# Fitting a nanobody to a helical site on a Vibrio lipoprotein

The site on this Vibrio lipoprotein posed a problem of mixed chemistry. Its helices and loops placed acidic side chains, an arginine and small polar groups among aromatic and aliphatic surfaces. A binder had to cover the nonpolar patches while accommodating the charges and hydrogen-bonding groups around them.

Target sequence: MKKIATIAVLALTTLFAATTQAAKPEDMSNSALLECANASNARAAVPEHRAMFRHYLMAERGYTFSQLSSAETEFKAQGMDETKMEQFYKTECKEAGEYLYNIGY

Starting nanobody (VHH): ELQLVESGGGLVQAGGSLTVSCAASGDTLTLYDVGWSRQAPGKERELVAEIFYNGDIIYADTVKGRFTISRDNAKNTLYLQMNSLKPEDTAMYYCAAYAVLRSRGGRGHWGQGTQVTVSG

Structure prediction before any mutation:
């Protein structure tokens, strides 16, 4: 009976694996950018990427620091375990974070 | 292809109320993170309010308690109810949507904007 809500999330994440082009932040939803900022806390992640996703949200999507804090609070309830966070980072976030690093975010 | 059209802007006295609307066509808003941003002349654009695809909502601190964002899924329309308006709320208000799934063609979609002017 546990993890019924997680089943839908798992199915959604497996659908994302099909695209081959590196994600550019300009093509990502705000929720995806926030999830990448959070997933950049994973131990295997490039630690600078968290700040770059957050700065991109501030510079390009109009977020303030207070709004980032509020959004992070809202997304705590979605709960992504460490393994899913690391996999999500590798598949959805790493190349976008490297892009931001390279252009100076 | 998602298209967004804002309406309902206008001139209002300080302390007044106004609702702006964003009618969507071509796709359903529930598949998007959708929100309102505003830009005053000579200022950077700021996010006013957003409904994420999962239904979670955030507001700018400067509008909390005065503004309410809502979405009517049957009408495929996003609303911003603005109460207790102040002259500093004067701006062009834009509806914006970003698809959650990249397979839906991941560009941000923006409407043309609707002007809100608060005199006081």
């Amino acid at each position: 009976m546990k993890k019924i809500a997680t089943i839908a999330v798992l199915a959604l994440t497996t659908l994302f694996a099909a695209t081959t082009q590196a994600a550019k932040p300009e093509d990502m939803s705000n929720s995806a950018l926030l999830e990448c900022a959070n997933a950049s806390n994973a131990r295997a992640a490039v630690p600078e990427h968290r700040a770059m996703f957050r700065h991109y949200l501030m510079a390009e999507r109009g977020y303030t620091f207070s709004q980032l804090s509020s959004a992070e609070t809202e997304f705590k309830a979605q709960g992504m375990d460490e393994t899913k966070m690391e996999q999500f980072y590798k598949t959805e976030c790493k190349e976008a974070g490297e892009y931001l690093y390279n252009i100076g975010y | 292809e998602l298209q967004l059209v804002e309406s309902g802007g206008g001139l209002v006295q300080a302390g007044g109320s106004l609702t702006v609307s964003c009618a969507a066509s071509g796709d359903t808003l529930t598949l998007y993170d959708v929100g309102w941003s505003r830009q005053a002349p000579g200022k950077e654009r700021e996010l006013v309010a957003e409904i994420f695809y999962n239904g979670d909502i955030i507001y700018a601190d400067t509008v909390k308690g005065r503004f309410t964002i809502s979405r009517d899924n049957a009408k495929n329309t996003l609303y911003l109810q603005m109460n207790s308006l102040k002259p500093e709320d004067t701006a062009m208000y834009y509806c914006a949507a970003y698809a959650v799934l990249r397979s839906r063609g991941g560009r941000g979609h923006w409407g043309q904007g609707t002007q809100v002017t608060v005199s006081g």

Residues are numbered sequentially along each chain, not by an antibody scheme. All structures and binding effects were computed rather than measured.

In the starting model, binder D33 in CDR1 hydrogen-bonded to target S29, N30 and S31. From CDR2, E50 bonded to target N30 and Y63, while F52 rested against target S31, L34 and F75. CDR3 and framework residues, including binder L47 and D61, extended the interface.

## CDR3 position 98 and the CDR2 edge

The model suggested that Y98->R left affinity lower than in the starting design. In CDR3, the tyrosine had lain against target S29 and R61. Losing that ring and bringing a positive charge near target R61 may have been costly, but the mutant could not be placed reliably and was dropped.

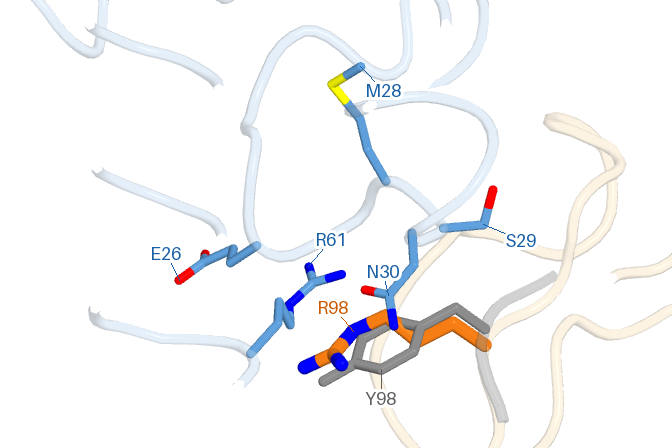
Y98->R near target E26, S29 and R61, with the old side chain gray, the new one orange and target residues blue. Dashes in these pictures mark polar contacts in a single prediction; the discussion ignores those that don't recur across predictions.

Introduced into CDR2, N54->L also compromised predicted affinity. The asparagine had only grazed target F75. Leucine might seem a natural partner for that ring, but no dependable complex emerged, suggesting that this position suited a smaller or more polar residue.

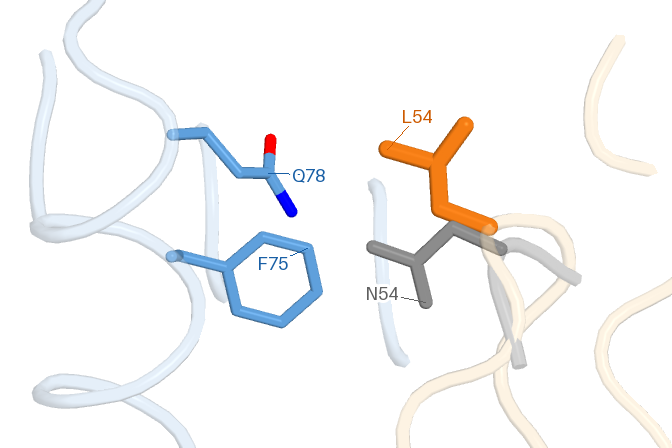
N54->L beside target F75 and Q78.

Predicted binding under Y59->L was roughly preserved. Both side chains at this CDR2 position made only glancing contact with target Q67, so the ring probably contributed little. The starting design remained the running best.

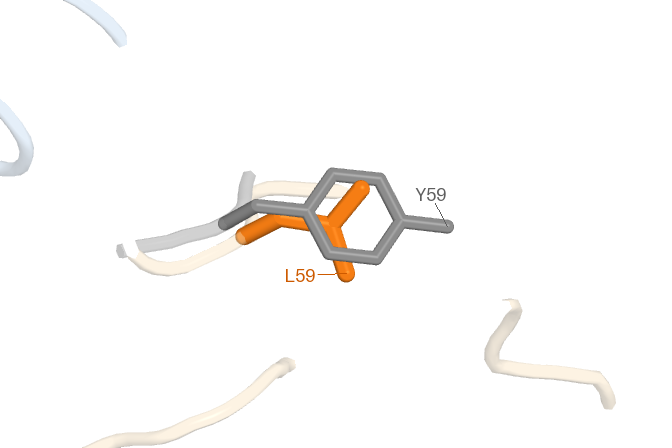
Y59->L, with no target residue near enough to be drawn.

## The centre and flanks of the interface

Our calculations indicated that D33->R + F52->P + L101->V strongly disfavored complex formation. The mutant lacked both the CDR1 carboxylate that bonded to target S29 through S31 and the CDR2 ring that covered target L34 and F75. Binder L101, in CDR3, had no stable contact to lose. No reliable pose resulted, and the damage could not be assigned to one mutation.

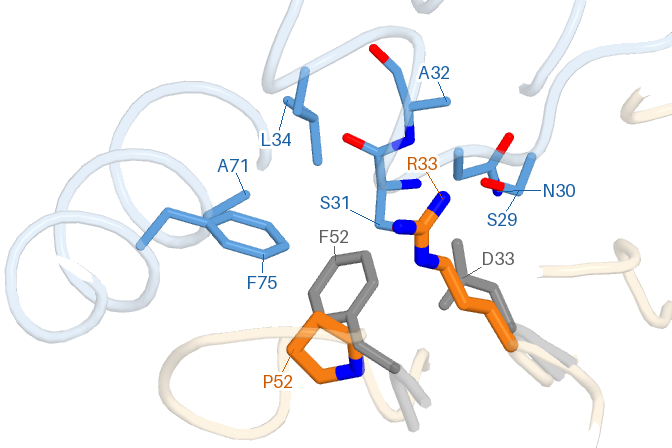
D33->R and F52->P near target S29, N30, S31, L34 and F75, with the mutant laid onto the earlier design's pose.

The binder carrying D56->N outperformed the running best in predicted binding. This CDR2 aspartate had pressed against target E74, putting two negative charges together. Asparagine kept the packing and formed a hydrogen bond to that glutamate, while binder F52 gained contact with target A71. A neutral amide of similar size probably turned repulsion into attraction, and the mutation was carried forward.

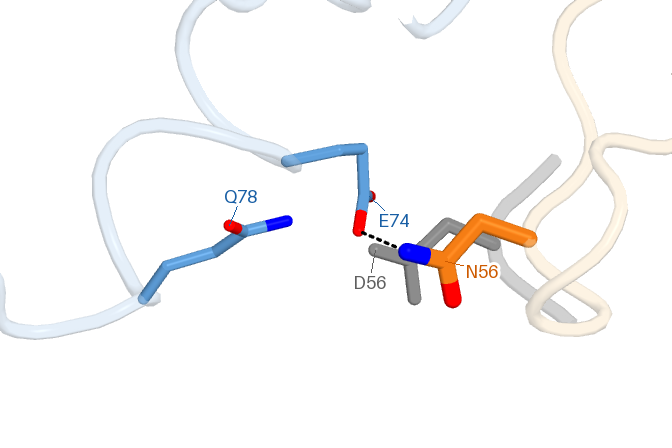
D56->N beside target E74 and Q78.

According to the model, Y53->E + Y98->W + R102->E greatly weakened the interface. In the running best, Y53 of CDR2 touched target L12 and S31, and binder Y98 still met target S29 and R61. R102 of CDR3 lay against target A23 and formed a salt bridge with target E92. The added acids may have been repelled by the target's own, but the mutant had no trustworthy pose and none of its mutations was isolated. It was discarded.

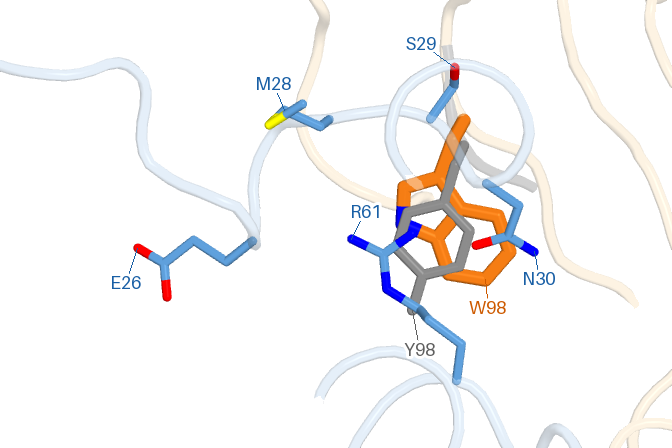
Y98->W near target E26, S29 and R61.

The model suggested that Y98->R, now made alongside N56, left affinity higher than before. Arginine retained the tyrosine's contacts with target S29 and R61 and added a hydrogen bond to the backbone of target E26, perhaps offsetting the nearby like charge. Elsewhere, binder N54 settled against target F75, while binder L47 lost its backbone bond to target G62.

This mutant became the running best. The same mutation had lowered predicted affinity with D56 present, so its value depended on the background, for reasons the contacts did not reveal.

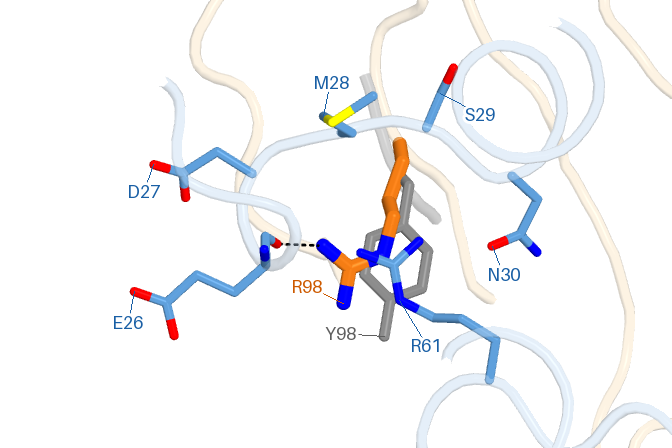
Y98->R among target E26, D27, S29 and R61.

## CDR1 and the middle of CDR3

Introduced together, T30->S + V34->M + R102->N reduced predicted affinity. Neither CDR1 position, 30 or 34, engaged the target consistently before or after. Binder N102 found no replacement for the salt bridge to target E92, and binder N54 lost its packing against target F75. Either loss could have contributed, and the mutant was set aside.

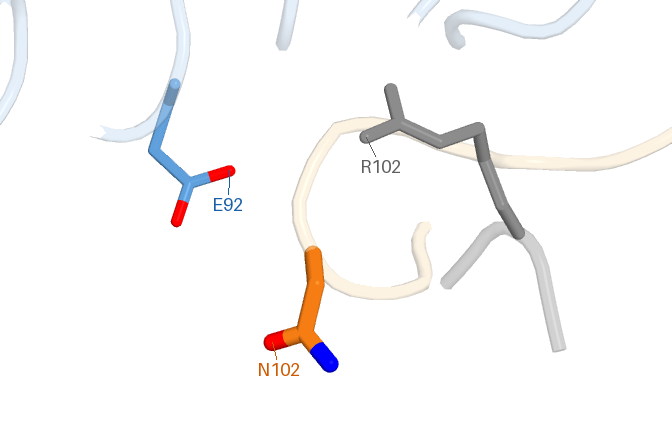
R102->N and target E92, with the old binder laid onto the new pose.

Predicted binding under R102->N alone was severely impaired. The mutation removed the charge that paired with target E92, and the model no longer placed the binder with confidence. The salt bridge seemed to matter in this background, although the milder loss in the preceding mutant suggested that other residues could alter its importance.

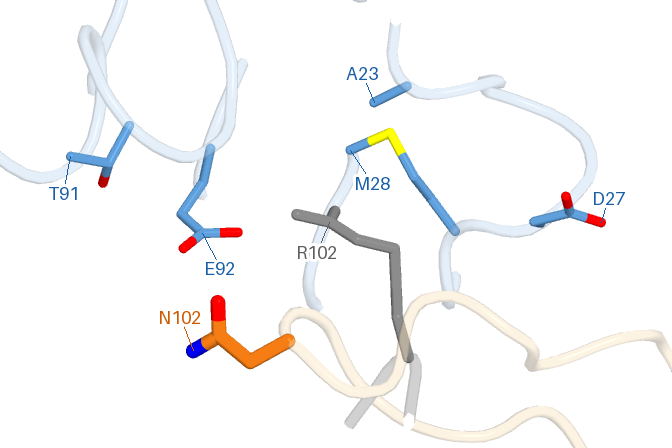
R102->N near target A23, D27 and E92, with the mutant laid onto the earlier design's pose.

Our calculations indicated that L101->R was about neutral toward complex formation. Neither side chain held a lasting contact with the target, which probably explained the tolerance for an added charge. The running best still carried only D56->N + Y98->R.

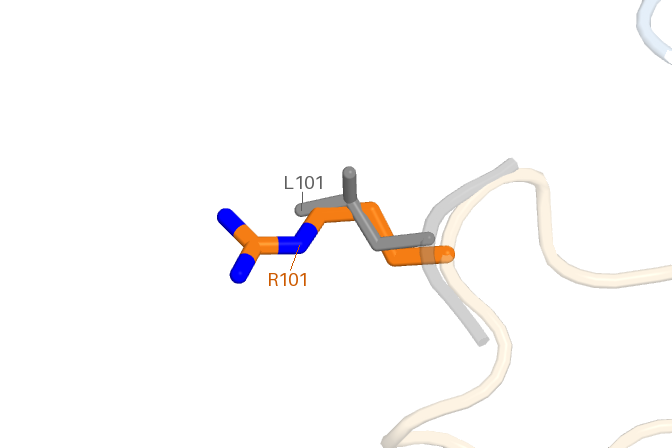
L101->R, with no target residue within drawing distance.

## Around target S31 and F75

The binder carrying Y53->T fell far short of the running best in predicted binding. By then, this tyrosine leaned on target S31 and hydrogen-bonded to target E35. Threonine also has a hydroxyl but was probably too short to do both jobs, although no reliable pose was available to confirm this.

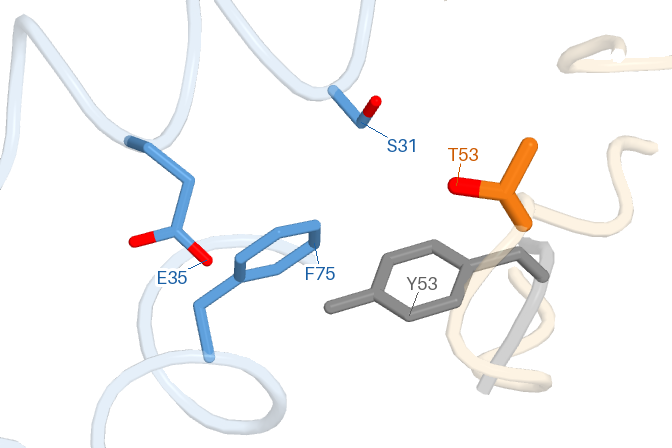
Y53->T near target S31, E35 and F75.

In the model, D33->H sharply weakened the interface. The aspartate had bonded to target S29 and S31 and to the backbone of target N30 and S31. A compact carboxylate suits the start of a helix, where backbone NH groups lack their usual partners. The larger, mostly neutral histidine probably could not reproduce that arrangement, and the binder's placement became uncertain.

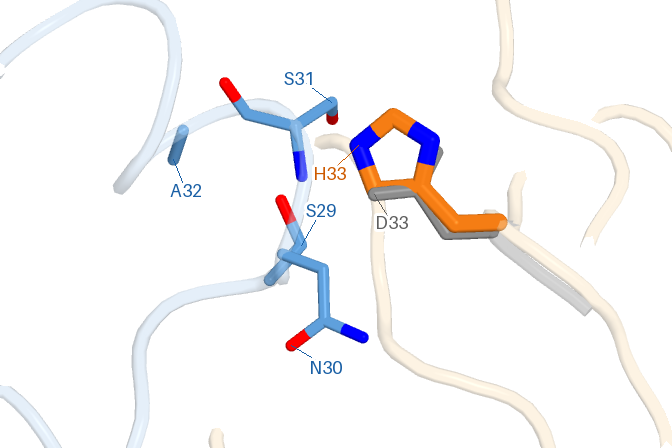
D33->H near target S29, N30, S31 and A32, with the mutant laid onto the earlier design's pose.

The model suggested that N54->F left affinity far lower than before. In the running best, the asparagine touched target F75 and hydrogen-bonded to target Q78. Phenylalanine added bulk, could not make that bond and yielded no credible complex. Together with the earlier leucine, it implied that a neighboring aromatic ring did not make this a hydrophobic pocket.

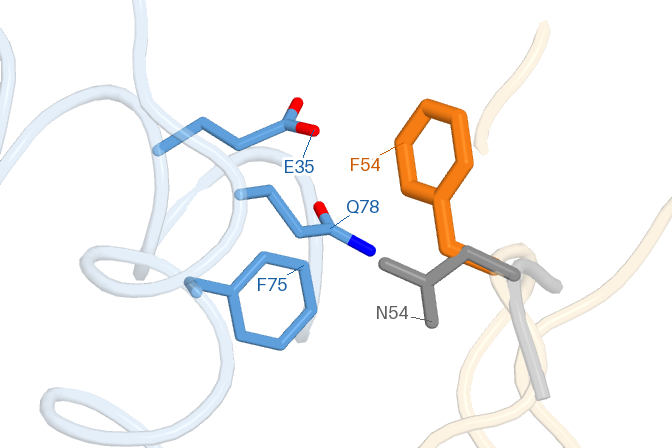
N54->F near target E35, F75 and Q78, with the mutant laid onto the earlier design's pose.

## The periphery of CDR3 and CDR1

Introduced into CDR3, R107->E compromised predicted affinity. The arginine had brushed target D27, whereas glutamate made no persistent contact. Reversing the charge near target E26 and D27 plausibly replaced a loose attraction with repulsion, and the arginine was retained.

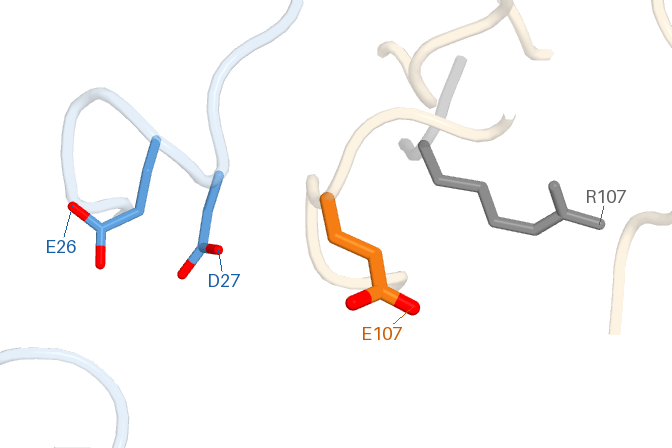
R107->E near target E26 and D27.

Predicted binding under V100->L was greatly impaired. This CDR3 valine had only skimmed target S29 and S31, yet the leucine mutant had no dependable pose. Such light contacts did not explain the size of the loss, though crowding or a changed loop shape was possible. The running best was unchanged.

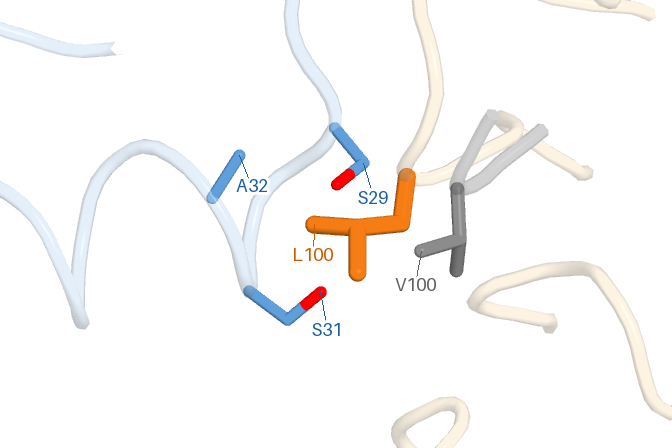
V100->L beside target S29, S31 and A32.

Our calculations indicated that L31->N + V34->M + R102->N favored complex formation, and all three mutations were kept. CDR1 positions 31 and 34 had no stable target contact in either form, and binder N102 gave up the salt bridge to target E92 without gaining a partner. The contacts therefore did not explain the improvement.

An indirect effect on loop shape was possible, but L31->N was never tested alone and could not take sole credit. The salt bridge was evidently dispensable in this combination.

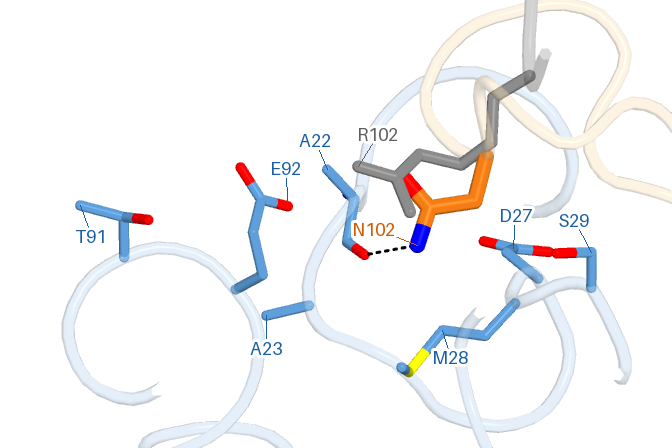
R102->N near target A22, A23, D27 and E92.

## The interface as a whole

The best design carried L31->N + V34->M + D56->N + Y98->R + R102->N. It was predicted to bind far better than the starting nanobody, with a confidently modelled interface.

Final sequence: ELQLVESGGGLVQAGGSLTVSCAASGDTLTNYDMGWSRQAPGKERELVAEIFYNGNIIYADTVKGRFTISRDNAKNTLYLQMNSLKPEDTAMYYCAARAVLNSRGGRGHWGQGTQVTVSG

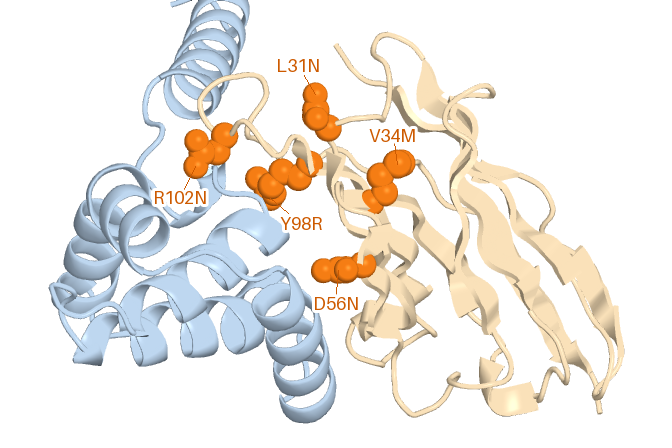
The whole final complex, with the target pale blue, the binder pale orange and side chains that differ from the start as orange spheres.

The predictions favored a compact carboxylate at binder position 33 against target N30 and S31, a tyrosine at 53 reaching target E35, and a neutral amide at 56 beside target E74. Arginine at 98, bonding to the backbone of target E26, was favored once that amide was present.

Binder E50 and D61 supplied further hydrogen bonds. Binder F52 covered target L34 and F75, and binder L47 and I58 lay against target Y63. None of these was mutated alone, so the case for them rested mainly on modelled contacts.

Binder positions 59 and 101 tolerated the mutations tried, while asparagine at 102 was favored only alongside L31->N + V34->M. The predictions argued against histidine at 33, a shorter side chain at 53, large hydrophobic residues at 54, leucine in place of valine at 100, and acids facing the target's acids from 56 or 107.